# Fitting a minibinder to a four helix bundle

A phenylalanine marks one end of the binding site on this target, a four helix bundle protein from the Parcubacteria group. From there the site runs along neighbouring helices, mixing hydrophobic side chains with serines and glutamates.

Target sequence: MIGFVKKLPKNSITERLIPQMVGAGTAVGSNYCEADCAESNKDFIHKMAIANKESKESKHFLRMIVVADPSSASQARSLWKEANELNMIIMTIIKKAKITEANKATRPSKFT

Starting binder, 69 residues: MAKKLSSSNRAQADRILEKVEQLQKNSSKVKKKFKKGESSDREIARDLIEAFKSLLDIIREAIELLANR

Backbone model:
Amino acid sequence: MIGFVKKLPKNSITERLIPQMVGAGTAVGSNYCEADCAESNKDFIHKMAIANKESKESKHFLRMIVVADPSSASQARSLWKEANELNMIIMTIIKKAKITEANKATRPSKFT
Amino acid sequence: MAKKLSSSNRAQADRILEKVEQLQKNSSKVKKKFKKGESSDREIARDLIEAFKSLLDIIREAIELLANR
């Protein structure tokens, strides 16, 4: 099964995956830069949500690596676990920022 | 040249493994910072994004290595 898939997708995998990974890496870097300089809490939430979506796609890429090279399964699983743990932290930060934003709607901050 | 290709593939594989080790160290550091609660959410987010950029770079290099086999 795996050996069969390994022969078929190697070059077509690289032709499709490399542009997708460049796009994902660009989006992560782009949204990181904007989140670091975010002008508002809403902007931060938006940028982090996009970055989180792109970071979750790393699991798909890891799965495709294992399909192409089954000997990498142990390392891919380790990276997958790391990605999951980091994603949980991102989600917690996004939730905290959303709570802060909701509290602004009930507490006018600087109007007198 | 087959020997050059094989030597180049080994060197690339070694670099990938080194990057994985560094990513795991950085990930552990981010998790510790988050648990301590002494760093701002913006600072933690910065570190997380850098870790994912590194992860995607590792994945890219691994796919390039497979394409060159």

That phenylalanine is target F44, which meets the binder's second helix. The binder's first helix follows the target from S78 to T92. Each candidate makes changes to the working design, the best binder so far, and they are kept only if it ranks higher. All structures and binding effects here are predicted by computation, not measured in a laboratory.

## Along the two binder helices

Q: Binder F34 touches target I89 and T92, D41 meets I93 and K96, R42 reaches F44 and the A38 backbone, and L56 lies against A24 and S58. How does F34->M/D41->V/R42->F/L56->W fare?

A: It ranks far lower. M34 keeps the same partners and W56 spreads onto target V28, E57 and F61, but the K96 salt bridge and A38 hydrogen bond disappear. Those polar losses, or the tryptophan's bulk, may be responsible.

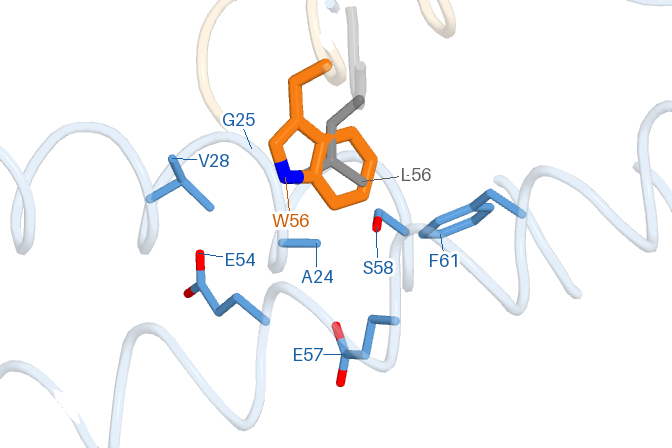
L56->W, with the old side chain gray, the new one orange and target residues including V28, S58 and F61 blue. Dashes in these pictures mark polar contacts in a single prediction; the text counts only contacts that most of the models share.

Q: Binder V20 rests on target L79, and L66 on I65 and D69. What does V20->D/L66->F do?

A: The modelled interaction gets weaker. Neither new residue holds a steady contact, and binder Q24 loses its hydrogen bond to target S78. Aspartate probably suits a leucine neighbour poorly, and the rigid ring may not fit beside target I65.

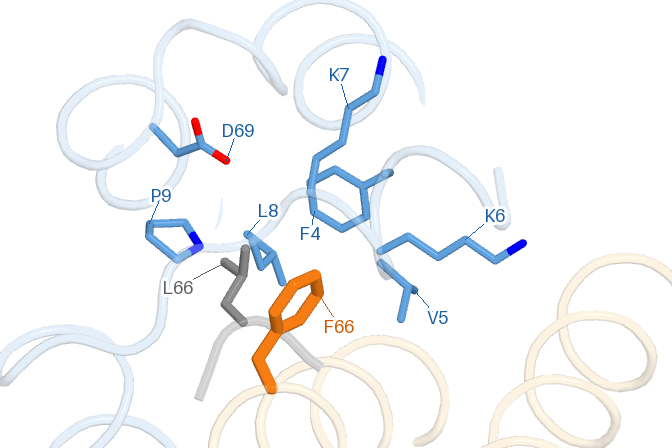
L66->F near target F4, L8 and D69.

Q: What follows from L17->F/A45->Y, given that binder L17 grazes target Q75 and A45 sits against F44 and M48?

A: The candidate ranks lower, although F17 settles against target Q75 and Y45 adds contacts, including a hydrogen bond to the N31 backbone. Binder I49 loses target M48, so crowding is possible, but the contacts offer no clear explanation.

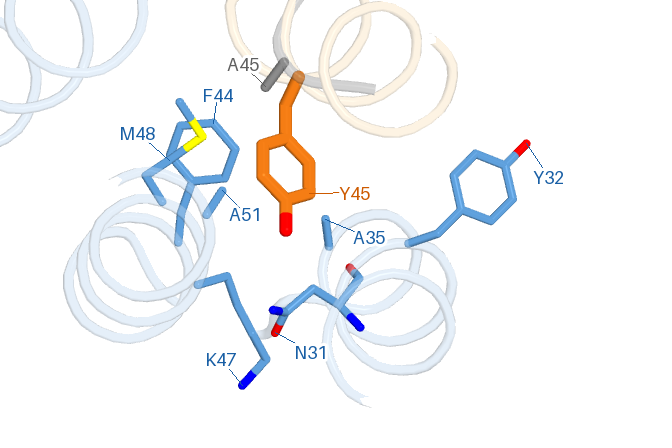
A45->Y among target N31, F44 and M48.

Q: Binder I59 nestles among target M21, S58, F61 and L62, while binder L17 skims Q75. Where does L17->F/I59->G rank?

A: Lower. F17 again meets target Q75, but G59 only brushes M21 and I65. Glycine probably leaves a hydrophobic gap and loosens the helix, though L17->F may share the blame.

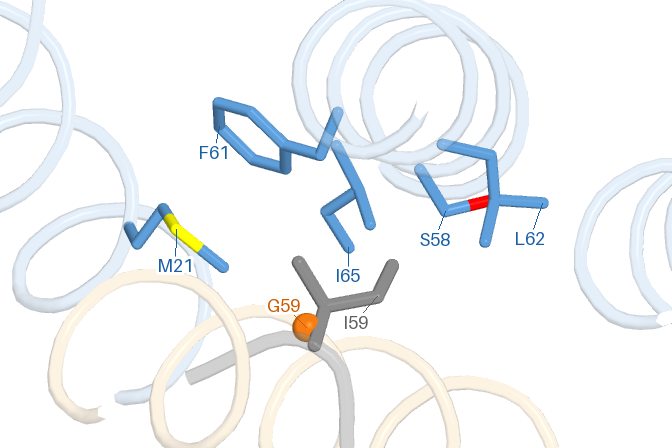
I59->G beside target M21, F61 and L62.

Q: Binder A45 touches target F44 and M48; L48 meets L86, I89 and I90; I49 meets V28, Y32 and M48; and A62 just reaches I65. What is the effect of A45->L/L48->V/I49->E/A62->L?

A: The result is a weaker modelled interaction. L45 gains target I93 and L62 leans on I65, but V48 trades I89 for Y32, and E49 keeps only Y32. A shorter side chain and a new charge in this hydrophobic stretch may outweigh the gains.

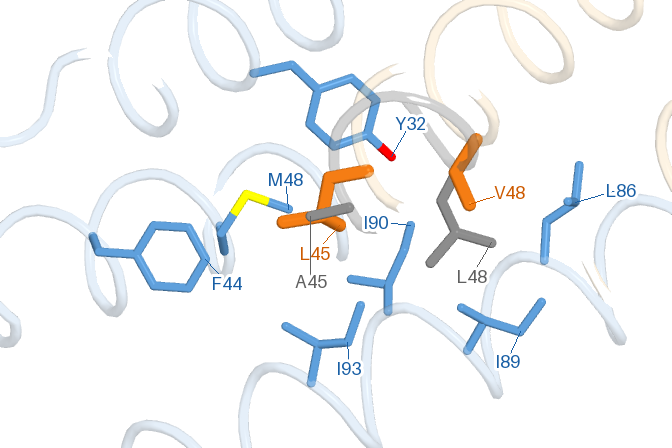
A45->L/L48->V with target F44, M48, L86 and I89.

Q: Binder S27 hydrogen-bonds to target E82, and L48, F52 and L55 together cover a strip that includes target L79, A83, L86 and I90. What happens with S27->E/L48->P/F52->W/L55->F?

A: It ranks far lower, and no reliable binding arrangement emerges, so there are no contacts to interpret. Proline could disrupt the helix, the larger rings could clash, and glutamate could repel target E82.

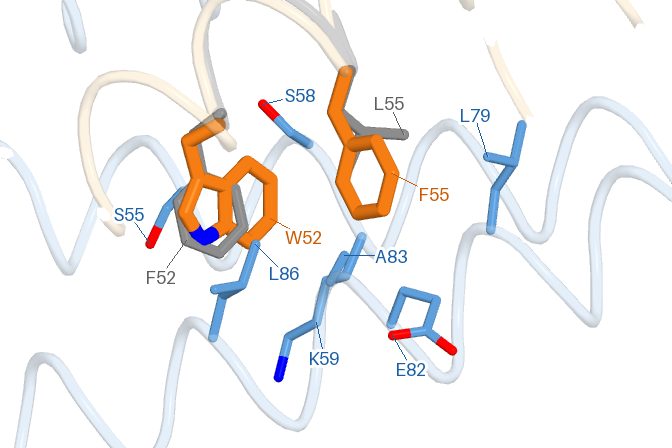
F52->W/L55->F near target S55, A83 and L86.

Q: Binder I49 contacts target V28, Y32 and M48, and R60 lies along M21. How does I49->T/R60->Y compare with the working design?

A: The modelled interaction weakens. Y60 adds target M1 and F4, but T49 retains only Y32, and binder K53 and A67 lose target V28 and T14 respectively. Reduced hydrophobic contact is a plausible cause.

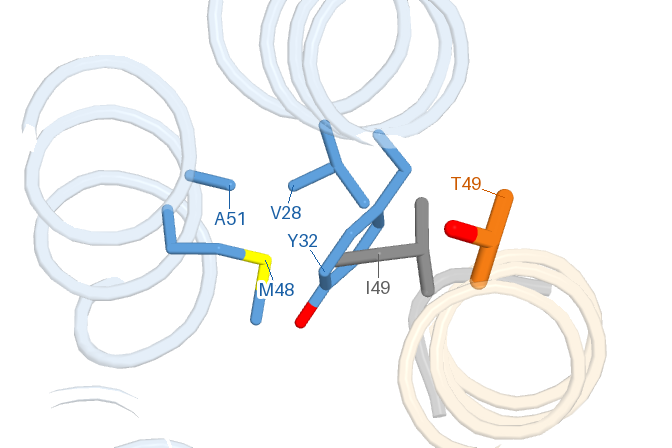
I49->T beside target V28, Y32 and M48.

Q: Binder Q24 hydrogen-bonds to target S78, and I44 touches I93. What comes of Q24->K/I44->V?

A: The ranking is essentially unchanged, so neither change is kept. K24 still bonds to target S78 and V44 still reaches I93, suggesting that each does its predecessor's job.

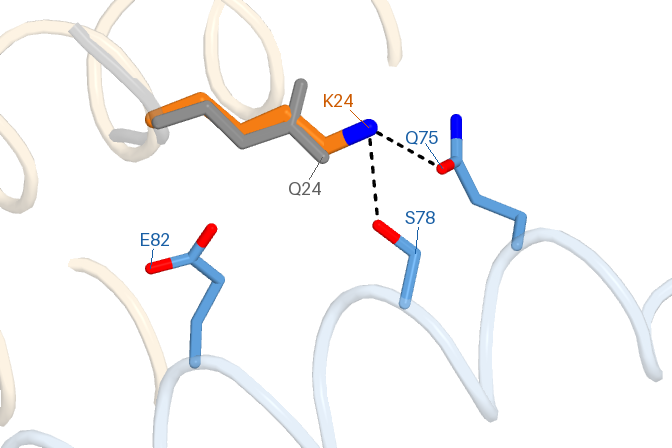
Q24->K with target Q75, S78 and E82.

Q: Binder F34 touches target I89 and T92, L48 covers L86, I89 and I90, R60 meets M21, and E64 grazes I18. Where does F34->M/L48->G/R60->E/E64->L land?

A: Far lower in the ranking. M34 preserves its contacts, but G48 scarcely reaches target L86, E60 only skims M21, and L64 has no steady partner. Removing the leucine at 48 is a likely contributor, since it strips a hydrophobic patch of its cover.

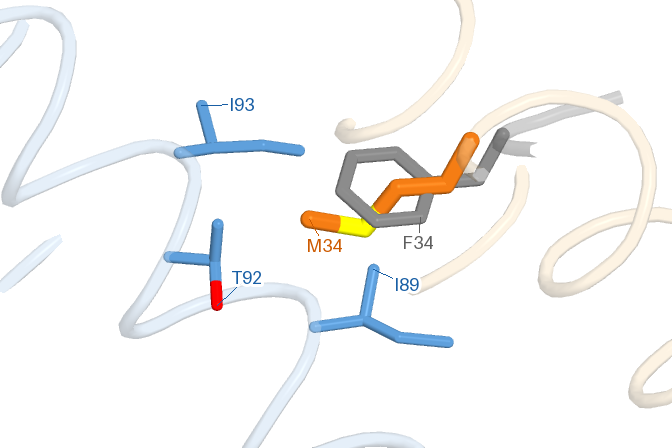
F34->M against target I89, T92 and I93.

## Around target I65, F44 and S58

Q: Binder L17 and A62 lightly touch target Q75 and I65 respectively, S27 bonds to E82 and meets L86, and I63 contacts target L17, I18, M21 and I65. How does L17->D/S27->A/A62->M/I63->F fare?

A: It ranks higher and becomes the working design. D17 hydrogen-bonds to target Q75, A27 rests on E82 and L86, M62 leans on I65, and F63 spans I13, M21, F61, M64 and I65. Binder R69 also gains hydrogen bonds to target S71 and the K10 backbone. Fuller packing around target I65 and the new polar pairs may both help.

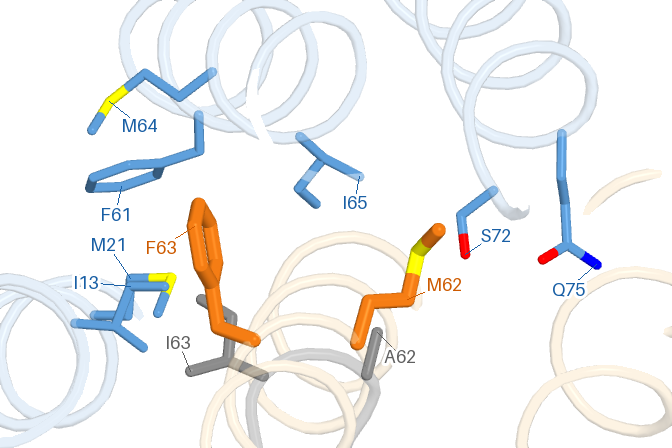
A62->M/I63->F with target F61, M64 and I65.

Q: Binder V20 now touches target Q75 and L79, and R42 lies on F44. What does V20->S/R42->H do?

A: It makes little difference, and the working design stays. S20 only brushes its target neighbours, while H42 keeps F44. Neither original side chain seems essential here.

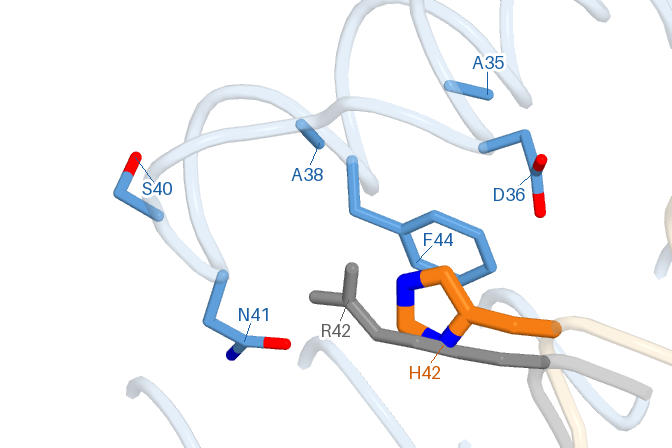
R42->H near target A38 and F44.

Q: Binder F52 contacts target S55, A83, L86, N87 and I90, and L56 touches S58. What follows from F52->Q/L56->N?

A: The modelled interaction gets stronger, and both changes carry forward. Q52 lies against target E54 and S55, hydrogen-bonding to S58 and the E54 backbone, while N56 makes only glancing contact. This serine-lined stretch appears to suit amides, which can satisfy polar groups that a hydrophobic side chain merely covers.

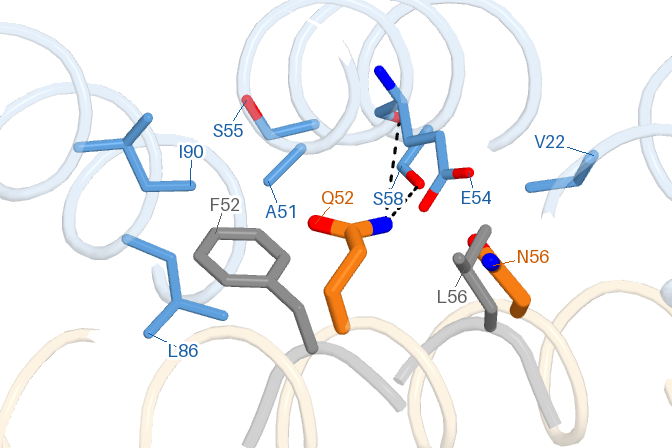
F52->Q/L56->N facing target E54, S55 and S58.

Q: Binder A27 skims target E82 and L86, R42 meets F44 and the A38 backbone, Q52 bonds to E54 and S58, and I59 touches target L17, S58 and L62. Where does A27->G/R42->Q/Q52->R/I59->A rank?

A: Far lower. R52 stays beside target E54 and S55 without glutamine's hydrogen bonds, Q42 loses the A38 bond, and A59 keeps only L62. Lost polar and hydrophobic contacts probably add up, and glycine may destabilize the first helix.

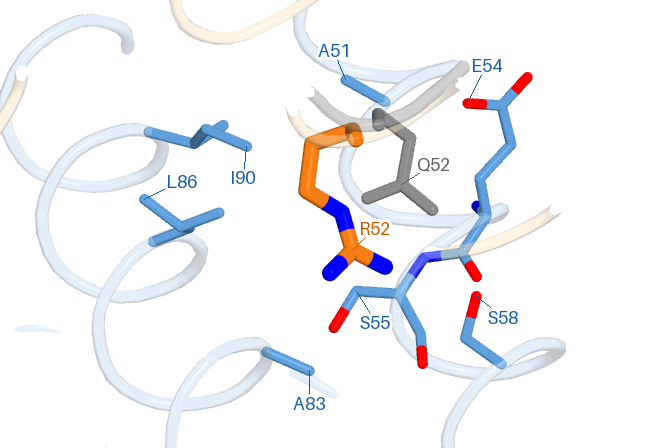
Q52->R beside target E54, S55 and S58.

Q: Binder N56 grazes target E54 and S58, and L66 touches D69. What is the effect of N56->D/L66->I?

A: The candidate ranks about level and is not kept. D56 hydrogen-bonds to target S58 but brings a negative charge near E54, while I66 adds I65. Repulsion may cancel the gains.

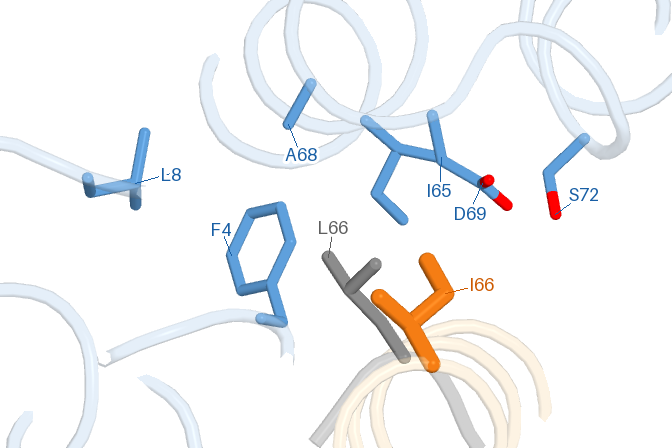
L66->I with target I65, D69 and S72.

## The target's L86 helix and D69 loop

Q: Binder Q24 meets target S78 and E82, V30 has no steady partner, R42 contacts A38 and F44, and L66 touches D69. What happens with Q24->K/V30->I/R42->H/L66->I?

A: This combination ranks higher and becomes the working design. I30 reaches target L86, I66 adds I65, K24 keeps glutamine's contacts, and H42 holds F44 without the A38 bond. The other changes have each appeared in level candidates, which points toward V30->I and its added hydrophobic contact, though it is not tested alone.

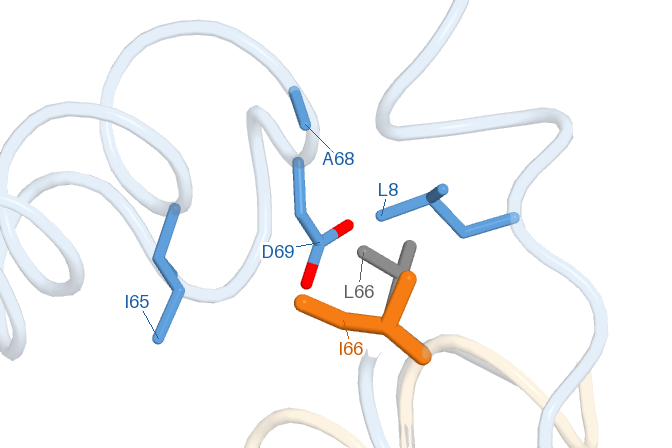
L66->I near target I65, A68 and D69.

Q: Binder I16 brushes target Q75, D41 meets I93 and pairs with K96, Q52 bonds to E54 and S58, and M62 touches I65 and A76. How does I16->L/D41->Y/Q52->L/M62->Y compare?

A: Its modelled interaction is weaker. L52 touches only target S55, Y41 replaces the K96 salt bridge with a hydrogen bond, Y62 trades A76 for S72, and L16 has no steady contact. Losing the central hydrogen bonds and the charge pair is a likely cost.

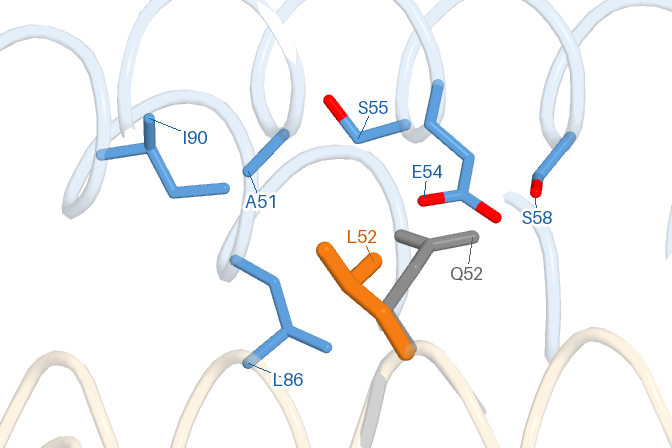
Q52->L facing target E54, S55 and S58.

Q: Binder I30 rests on target L86, and F63 on F61 and I65. What comes of I30->R/F63->M?

A: The candidate ranks lower, and the binder shifts on the target. R30 hardly reaches target L86, M63 exchanges F61 for target L17, and binder K31 loses its salt bridge to E82. The isoleucine and the aromatic ring may help hold the helices in register.

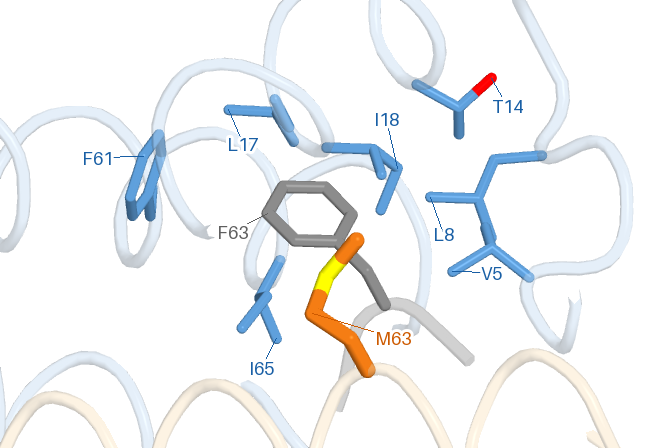
F63->M among target L17, F61 and I65.

Q: Binder L48 covers target L86, I89 and I90, and I66 meets I65 and D69. What does L48->V/I66->R do?

A: It weakens the modelled interaction. V48 again misses target I89, and R66 gives up I65 while bonding to the A68 backbone. Binder Q52 also loses target E54. The new bond apparently cannot repay these losses.

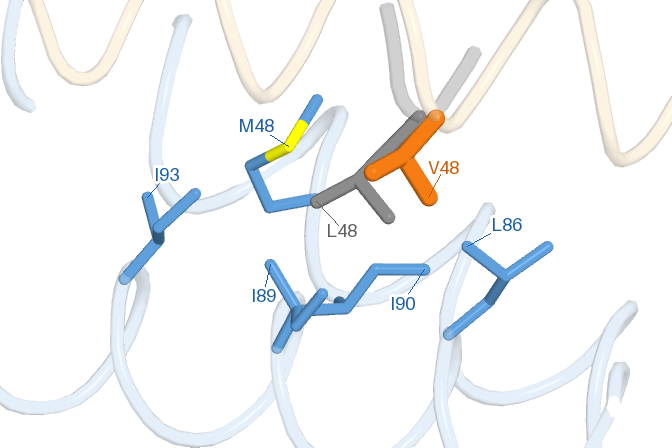
L48->V against target L86, I89 and I90.

Q: Binder K24 bonds to target S78 and touches E82, K25 and N68 lack steady partners, and R69 pairs with target D69 and bonds to S71. Where does K24->M/K25->R/N68->S/R69->L land?

A: About level, so the working design stands. M24 lies against target S78, L79 and E82, and the other new residues make no steady contact. Either the lost polar bonds matter little or the methionine compensates.

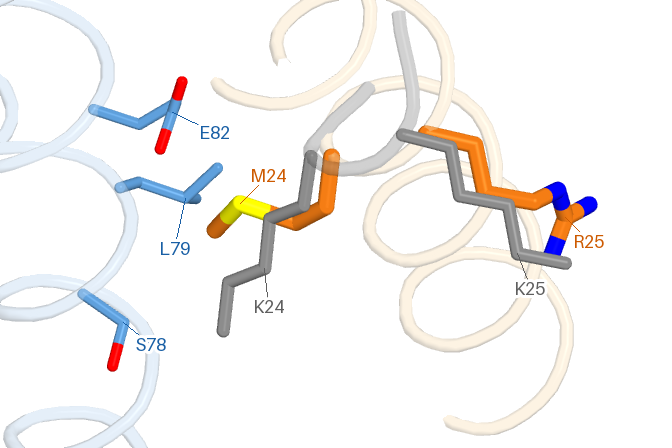
K24->M/K25->R with target S78, L79 and E82.

## The whole interface

The best design overall carries L17->D/Q24->K/S27->A/V30->I/R42->H/F52->Q/L56->N/A62->M/I63->F/L66->I. It ranks far higher than the start, and its interface is predicted with confidence.

Final sequence: MAKKLSSSNRAQADRIDEKVEQLKKNASKIKKKFKKGESSDHEIARDLIEAQKSLNDIIREMFELIANR

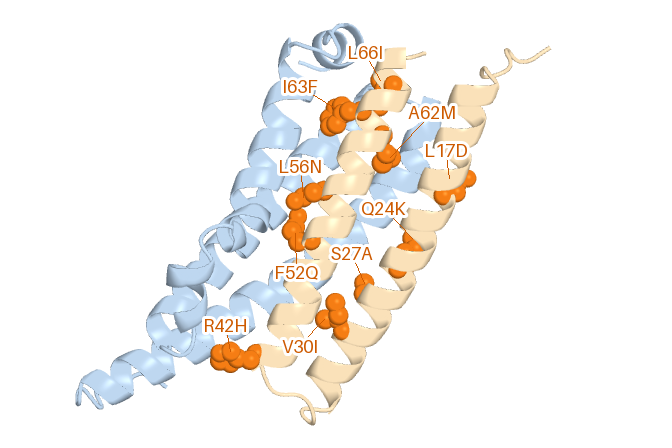
The final complex, with the target pale blue, the binder pale orange and side chains that differ from the start as orange spheres.

The predictions favor two hydrophobic patches with a polar centre between them, although every candidate combines changes, so individual roles are inferred. One patch calls for leucine at binder 48 against target L86, I89 and I90, supported by isoleucine at 30. The other calls for substantial hydrophobic side chains, binder I59, M62, F63 and I66, around target F61, L62 and I65. Between them, neutral amides at binder 52 and 56 suit target E54, S55 and S58.

At the edges, the favored design keeps salt bridges from binder K31 to target E82 and E85 and from binder D41 to target K96, plus a hydrogen bond from binder D17 to target Q75. Binder positions 24, 42 and 69 appear more tolerant. The predictions argue against shrinking binder 48 or 59, putting glycine or proline in the contact helices, enlarging 45, or replacing Q52 with a side chain that gives up its hydrogen bonds.